Side-chain replacements in an antibody Fv against a DUF5615 family PIN-like protein

The target, from Phenylobacterium sp.: MRFLVDESCSRAIADALAGAGHDLLVTSATMPGASDRELADLAVDQDRIVVSENFDFGELAVRDRVPIPGVILLQVASPRMAERVARLLAALDNLGDGTRDYLTIVEQSRIRRRRLR

The starting Fv, heavy and light variable domains: VH: EVQLVESGGGLVQPGGSLRLSCAASGYRFRVHPQNWVRQAPGKGLEWVGMILPFNGDIRYNQKFKDRFTISVDKSKNTLYLQMNSLRAEDTAVYYCARGYFSGGKVYFDYWGQGTLVTVSS VL: DIQMTQSPSSLSASVGDRVTITCRASKTISNDLAWYQQKPGKAPKLLIYSAYFLQSGVPSRFSGSGSGTDFTLTISSLQPEDFATYYCQQAYSYPLTFGQGTKVEIK

Structure prediction before any mutation:
């Protein structure tokens, strides 16, 4: 799958997605100083699902109706990065392309979903 | 649909100047690297440089830095190449190309049709 | 500057053949390599980026392999529309540089 991973995500999240063979745009080095709207616009044009811990992408997709292909918000409360990584990978194994056209909120023990369009 | 349309090519004498334009549409111009790539007749491809419009970051192939200037007009979604002190070896088709980011690196996913620059006495 | 050297400079092949084109970088470039197809009088078209990823709309008979300094573009079963010149491009460091091209002709 194609993802945009913003700077709110740890390197461990980006590394795990890359290790699973996904095509990543990791924004911290390529888009210095870009706003969340600019990153969302880039995700639209490159057909990338956004992976972020930043609620602003949910607001951009839902309230502002930016046509982001999908948004995955990581809201896992664990202090252990390995648990956050495992939670994300399990969610993707379960949903896969089902994350397209959705706002998907990945929490410690549940997944909440809202259709974007 | 993504479209890139170059214009401003033509015949110019050695030592002359020329300004190329590339009108972009169908995508968010500000957030993609905008590139110039040239190809001399019967030859390979040569990267001239790029600009990232949202923050103005510019990178040149050092070969051209003292004679060529890349700029944008964000209100018109237009990329420019100002070429000065032209030489016969600058004769080429000049393409504009949209940058595609993957893994922190730049590739060229959409290209214009090119505009021919001929530098000849 | 990173120099990219393609082999062969040209080749002749028949429809249905498996075709391989190689690209060598003058220093390690990780996986930061693209392949382009260019037909006469046309702009280049992106085929493969990051050595392995197939660009959207590109037929699955195209594939990329390699890392570091040695890279290969493979066409598993050559089609009539695949006559073109193919270029590699490194994206590892500036200036961005291309190979000199490989021309694929029908036998």
């Amino acid at each position: 799958m194609r993802f945009l991973v913003d700077e709110s995500c740890s390197r461990a999240i980006a590394d795990a997605l890359a290790g699973a063979g996904h095509d990543l745009l990791v924004t911290s080095a390529t888009m210095p100083g870009a706003s969340d709207r600019e990153l969302a616009d880039l995700a639209v044009d490159q057909d990338r699902i956004v992976v972020s811990e930043n609620f602003d992408f949910g607001e951009l997709a839902v309230r502002d109706r930016v046509p982001i292909p999908g948004v995955i918000l990581l809201q896992v409360a664990s202090p252990r990065m390995a648990e956050r990584v495992a939670r994300l990978l399990a969610a993707l194994d379960n949903l896969g392309d089902g994350t397209r056209d959705y706002l998907t909120i990945v929490e410690q023990s549940r997944i909440r979903r809202r259709r974007l369009r | 649909e993504v479209q890139l349309v170059e214009s401003g090519g033509g015949l110019v004498q050695p030592g002359g100047s020329l300004r190329l334009s590339c009108a972009a549409s169908g995508y968010r111009f500000r957030v993609h690297p905008q590139n110039w790539v040239r190809q001399a007749p019967g030859k390979g491809l040569e990267w001239v440089g790029m600009i990232l419009p949202f923050n103005g970051d510019i990178r040149y192939n050092q070969k051209f830095k003292d004679r060529f200037t890349i700029s944008v007009d964000k209100s018109k979604n237009t990329l420019y190449l100002q070429m000065n002190s032209l030489r016969a070896e600058d004769t080429a088709v000049y393409y504009c190309a949209r940058g595609y980011f993957s893994g922190g690196k730049v590739y060229f996913d959409y290209w214009g049709q090119g505009t021919l620059v001929t530098v000849s006495s | 500057d990173i120099q990219m050297t393609q082999s062969p400079s040209s080749l002749s092949a028949s429809v249905g053949d498996r075709v391989t084109i190689t690209c060598r970088a003058s220093k390690t470039i990780s996986n930061d390599l693209a392949w382009y197809q260019q037909k006469p009088g046309k702009a280049p078209k992106l085929l493969i980026y990051s050595a392995y990823f197939l660009q959207s709309g590109v037929p699955s008979r195209f594939s990329g392999s390699g890392s570091g300094t040695d890279f290969t573009l493979t066409i598993s079963s050559l089609q009539p529309e695949d006559f073109a010149t193919y270029y590699c491009q490194q994206a590892y460091s500036y200036p961005l540089t291309f190979g000199q091209g490989t021309k694929v002709e029908i036998k």

Numbering runs sequentially along each chain, and antibody residues are marked heavy or light. The site combines the target's acidic helix (Glu38, Asp41, Asp45), its hydrophobic patch (Leu25, Met31, Leu42) and its strand at Asp23 and Leu24. All structures and binding effects here come from computation rather than measurement. Each variant is compared with the parent sequence, the best design up to that point.

Q: Heavy Phe54 lies against target Met31, Ala34 and Glu38, while heavy Tyr100 touches target Gln46 and hydrogen-bonds to Arg48. How would heavy Phe54 to Tyr with Tyr100 to Trp change the interaction?

A: They are predicted to strengthen it, and both are carried forward. Heavy Tyr54 keeps the ring's contacts and adds hydrogen bonds to the backbone of target Met31 and Pro32. Heavy Trp100 gives up the bond to target Arg48 but covers Arg2 and Gln46. The added hydroxyl, the broader ring or both may account for the gain.

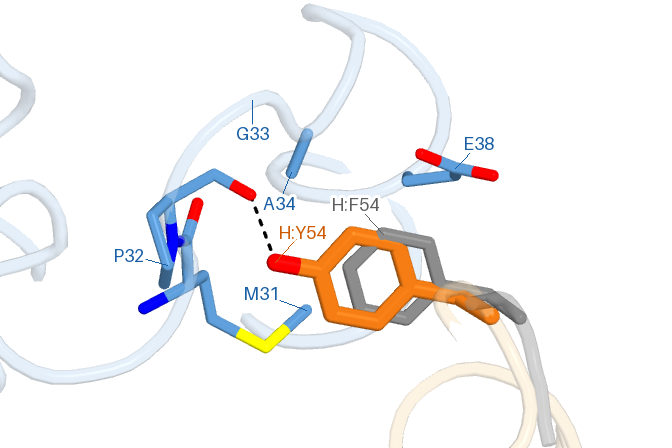
Heavy Phe54 to Tyr beside target Met31, Pro32 and Glu38, with the old side chain gray, the new one orange and the target blue. Each close-up shows one of several predicted models, with close polar atoms joined by dashes; the text follows the consensus of the predictions, so the two can differ.

Q: Heavy His32 hydrogen-bonds to target Asp45, and heavy Ser102 to target Asp23. Does heavy His32 to Ser with Ser102 to Ile cost anything in binding?

A: Yes, much predicted binding is lost, and the complex cannot be modelled reliably. Isoleucine has no hydroxyl to offer the target's aspartate, a plausible cause, though the replacements are not separated.

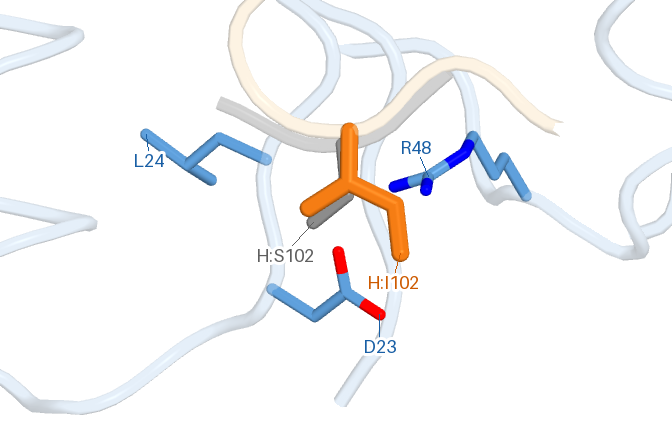
Heavy Ser102 to Ile beside target Asp23, Leu24 and Arg48.

Q: Heavy Val31 nestles among target Met31, Glu38, Asp41 and Leu42, and heavy Gly99 grazes target Gln46. Does heavy Val31 to Tyr with Gly99 to Thr sacrifice binding strength?

A: Yes, predicted strength falls sharply, with no dependable structure to inspect. Both replacements add bulk, which may crowd the target's helix.

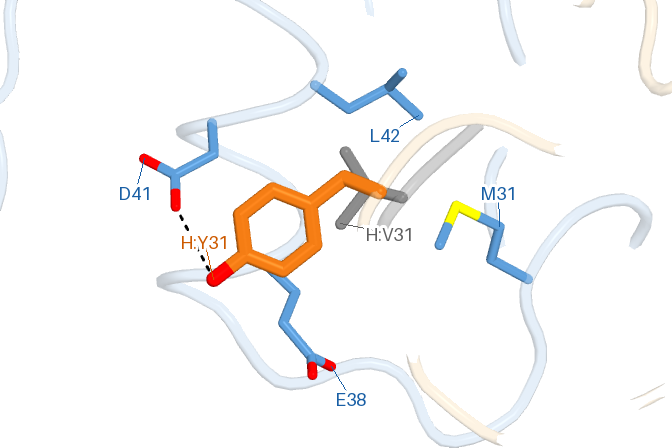
Heavy Val31 to Tyr among target Met31, Glu38, Asp41 and Leu42.

Q: Heavy Tyr27 brushes target Asp45, and heavy Phe101 rests on target Leu25, Thr30, Met31 and Leu42. How would heavy Tyr27 to Ile with Phe101 to Asn change the interaction?

A: They are expected to weaken it greatly. The antibody's placement becomes uncertain, but a small, polar asparagine is probably a poor cover for the hydrophobic patch.

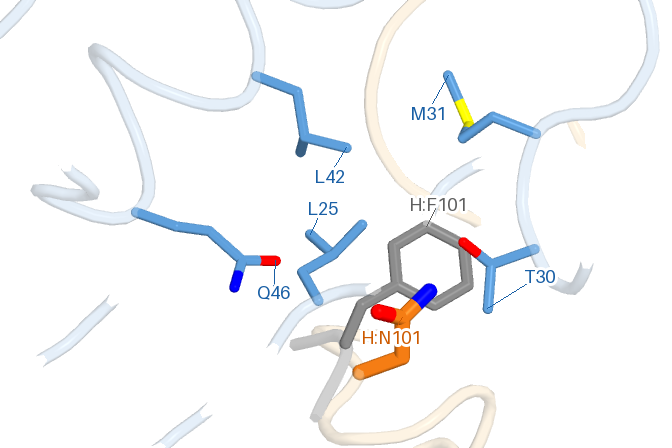
Heavy Phe101 to Asn by target Leu25, Thr30, Met31 and Leu42.

Q: Heavy Tyr27 lies at the fringe by target Asp45, and heavy Tyr54 both packs against and hydrogen-bonds to the target's Met31 loop. Does heavy Tyr27 to Phe with Tyr54 to Gln cost any binding?

A: Yes, the computed loss is large, and no trustworthy arrangement emerges. Glutamine can form hydrogen bonds, but its flexible chain probably cannot replace a flat ring's packing.

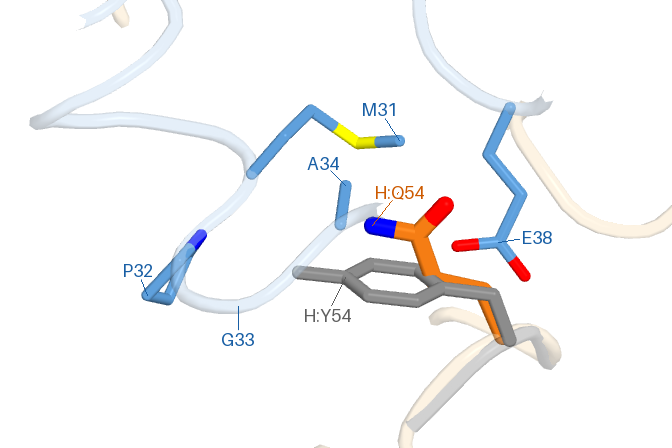
Heavy Tyr54 to Gln near target Met31, Pro32, Ala34 and Glu38.

Q: Heavy Val31 sits between the target's helix and Met31, and light Phe53 leans on target Asp23. Does heavy Val31 to Tyr with light Phe53 to His sacrifice strength?

A: Yes, modelled binding is far weaker, and the contacts are unresolved. Heavy Tyr31 has now fared badly with different partners, which suggests a lack of room without proving it.

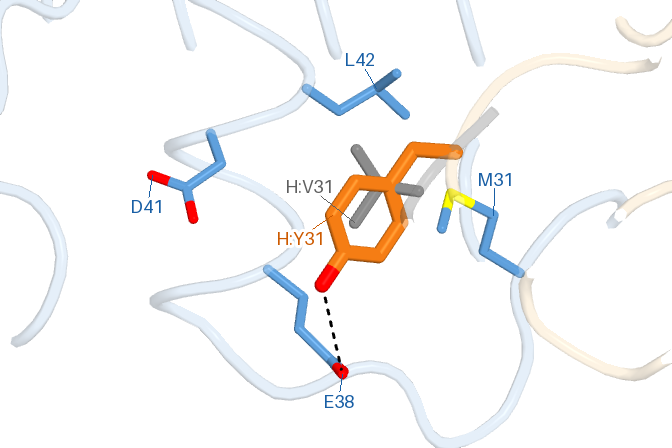
Heavy Val31 to Tyr beside target Met31, Glu38, Asp41 and Leu42.

Q: Heavy Arg30 forms a salt bridge with target Glu38, and heavy Leu52 touches target Met31. How would heavy Arg30 to Lys with Leu52 to Val change the interaction?

A: They are predicted to weaken it severely. Heavy Lys30 hardly reaches target Glu38, heavy Val52 makes no lasting contact, and heavy Phe101 loses its backbone hydrogen bond to target Gln46. Charge and hydrophobic character are conserved, so reach and shape appear to matter.

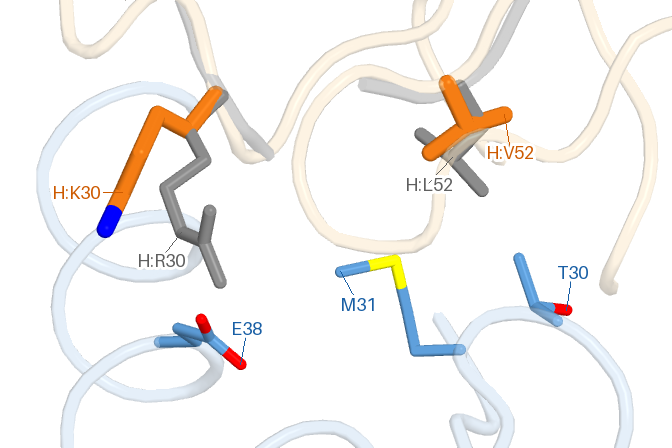
Heavy Arg30 to Lys and Leu52 to Val with target Thr30, Met31 and Glu38.

Q: Heavy Arg98 skims target Asp45, and heavy Trp100 lies on target Arg2 and Gln46. Does heavy Arg98 to Tyr with Trp100 to Ala cost any binding?

A: Yes, predicted binding drops steeply, leaving no convincing complex. Removing a broad ring, or a positive charge near the acidic helix, could be responsible.

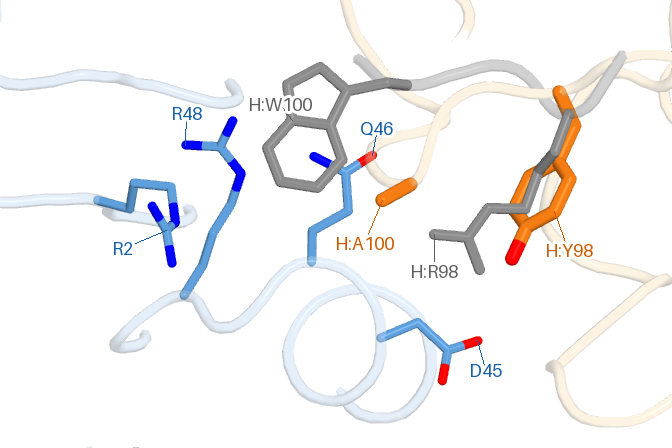
Heavy Trp100 to Ala and Arg98 to Tyr with target Arg2, Asp45 and Gln46.

Q: Heavy His32 hydrogen-bonds to target Asp45, and heavy Gly103 pairs backbone to backbone with target Leu24. Does heavy His32 to Ser with Gly103 to Tyr sacrifice strength?

A: No, predicted strength improves, and both enter the parent sequence. Heavy Tyr103 keeps the backbone pairing, lies against target Ala18, Asp23 and Leu24, and hydrogen-bonds to the backbone of target His22. Heavy Ser32 only grazes target Asp45, so the tyrosine probably supplies the gain. Tolerance of this serine also points to heavy Ile102 as the earlier problem.

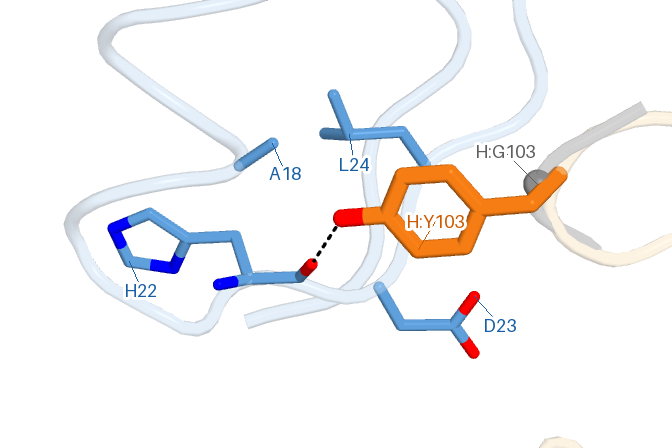
Heavy Gly103 to Tyr beside target Ala18, His22, Asp23 and Leu24.

Q: Heavy Tyr54 bonds to the backbone of target Met31 and Pro32, and heavy Phe101 covers the hydrophobic patch. How would heavy Tyr54 to Phe with Phe101 to Gln change the interaction?

A: They are computed to weaken it greatly, with no reliable binding geometry. The starting design forms an interface with heavy Phe54, so the polar glutamine at the patch is the likelier cause.

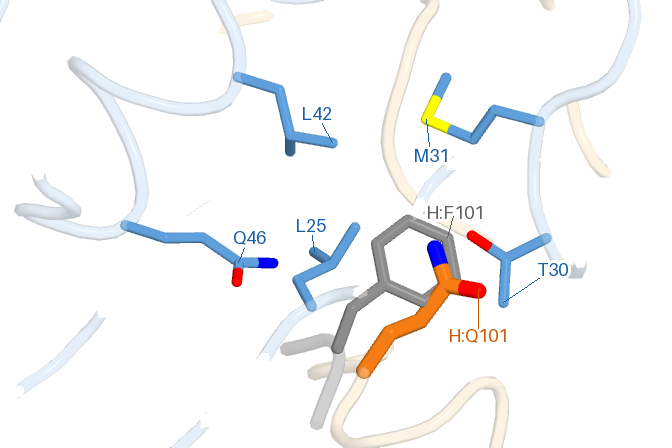
Heavy Phe101 to Gln by target Leu25, Thr30, Met31 and Leu42.

Q: Heavy Tyr54 lies across target Met31, Ala34 and Glu38, while light Ser30 has no regular target partner. Does heavy Tyr54 to Gly with light Ser30 to Asp cost any binding?

A: Yes, the expected loss is large, and the docking is uncertain. Glycine removes both ring and hydroxyl, which probably matters more than the light-chain replacement.

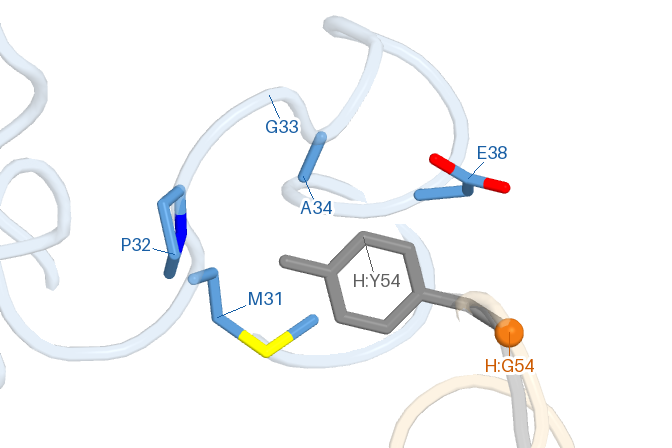
Heavy Tyr54 to Gly near target Met31, Pro32, Ala34 and Glu38.

Q: Heavy Ser32 just reaches target Asp45, and light Phe53 rests on target His22 and Asp23. Does heavy Ser32 to Asp with light Phe53 to Leu sacrifice strength?

A: Yes, predicted strength is much lower, and no clear bound structure results. The new aspartate may repel target Asp45, and leucine may fit less well than a flat ring.

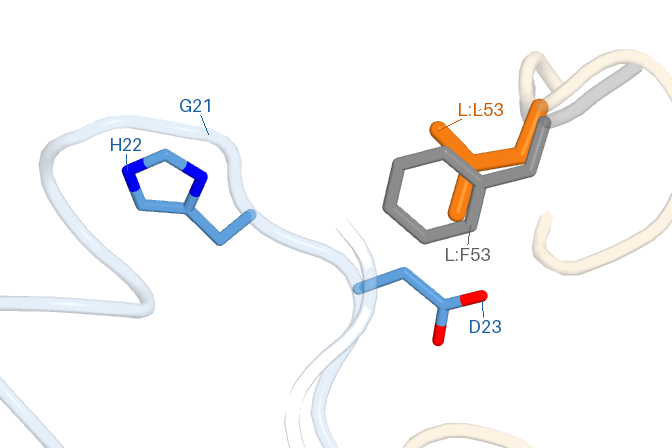
Light Phe53 to Leu beside target Gly21, His22 and Asp23.

Q: Neither light Asn31 nor light Tyr52 consistently touches the target. How would light Asn31 to Phe with Tyr52 to Lys change the interaction?

A: They are predicted to strengthen it, and both are kept. The new residues make no consistent contact either, so the contacts do not explain this gain.

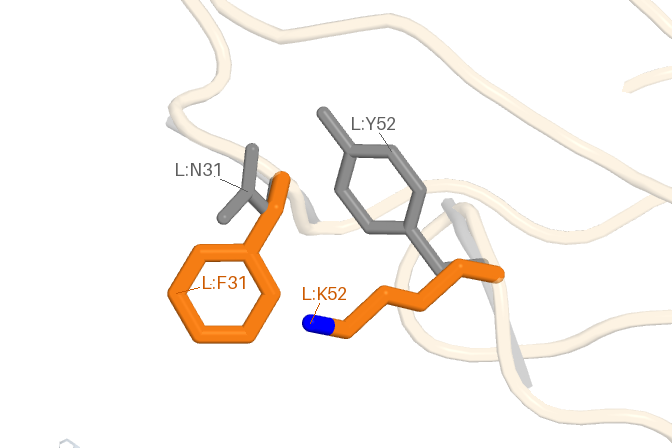
Light Asn31 to Phe and Tyr52 to Lys, with no target residue near enough to draw.

Q: Heavy Tyr54 engages the target's Met31 loop, and heavy Tyr103 meets target Ala18, His22, Asp23 and Leu24. Does heavy Tyr54 to Ala with Tyr103 to Leu cost any binding?

A: Yes, computed binding is far poorer, and the antibody cannot be placed with confidence. Each position loses a ring and a hydrogen-bonding hydroxyl, and either loss could contribute.

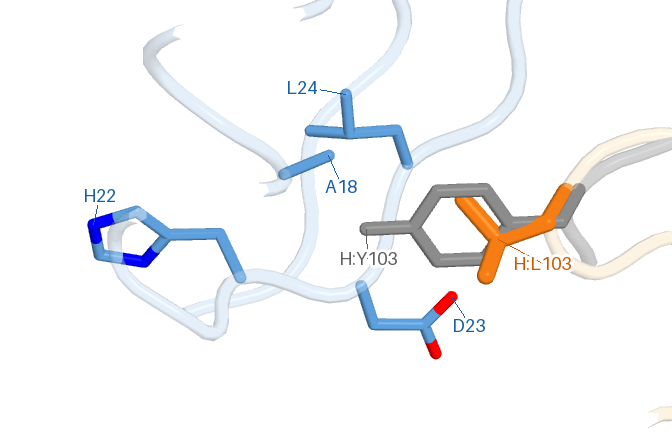
Heavy Tyr103 to Leu beside target Ala18, His22, Asp23 and Leu24.

Q: Heavy Arg30 pairs with target Glu38, and heavy Leu52 now only brushes target Thr30 and Met31. Does heavy Arg30 to Asn with Leu52 to Trp sacrifice strength?

A: Yes, predicted strength declines, so the parent sequence stands. Neither new residue holds a target contact, and heavy Tyr54 loses its hydrogen bond to target Met31. Neutral asparagine cannot form the salt bridge, and the bulky tryptophan may nudge the nearby tyrosine.

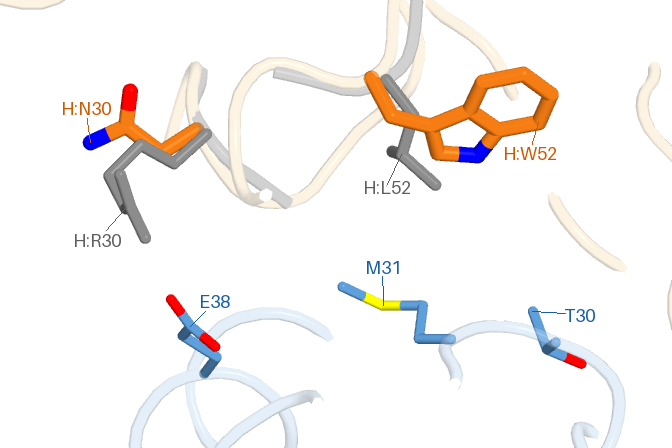
Heavy Leu52 to Trp and Arg30 to Asn with target Thr30, Met31 and Glu38.

The best design carries heavy His32 to Ser, Phe54 to Tyr, Tyr100 to Trp and Gly103 to Tyr, plus light Asn31 to Phe and Tyr52 to Lys. It is predicted to bind far better than the start, through a confidently modelled interface.

Its sequence: VH: EVQLVESGGGLVQPGGSLRLSCAASGYRFRVSPQNWVRQAPGKGLEWVGMILPYNGDIRYNQKFKDRFTISVDKSKNTLYLQMNSLRAEDTAVYYCARGWFSYGKVYFDYWGQGTLVTVSS VL: DIQMTQSPSSLSASVGDRVTITCRASKTISFDLAWYQQKPGKAPKLLIYSAKFLQSGVPSRFSGSGSGTDFTLTISSLQPEDFATYYCQQAYSYPLTFGQGTKVEIK

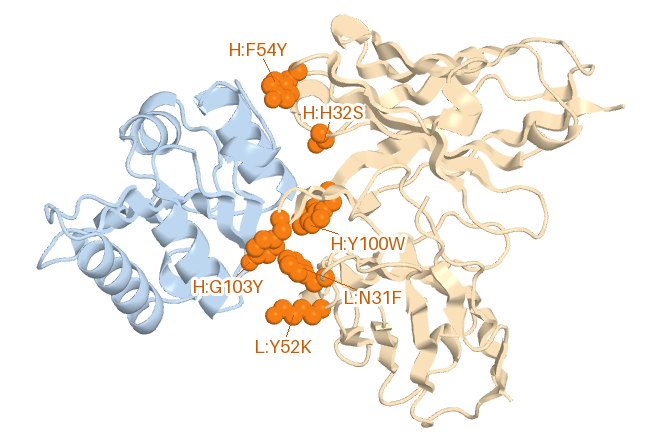
The whole final complex, with the target pale blue, the antibody pale orange and the side chains that differ from the start as orange spheres.

Against this target, the predictions favor aromatic rings bordered by well-placed polar groups. Heavy Phe101 covers the hydrophobic patch, heavy Trp100 spans target Arg2 and Gln46, and light Phe53 rests on target His22 and Asp23. Tyrosine suits heavy 54 and 103, where it both packs and hydrogen-bonds to the target's backbone. Heavy Arg28 and Arg30 supply long, positive side chains for target Asp41 and Glu38, compact heavy Val31 fits against the helix, and heavy Ser102 and light Tyr49 offer hydroxyls to target Asp23.

Because replacements come in pairs, the cautions are inferences. The predictions disfavor polar amides at heavy 101, loss of the ring at heavy 54, 100 or 103 or light 53, bulk at heavy 31, shorter side chains at heavy 30, a hydrophobic residue at heavy 102 and negative charge at heavy 32.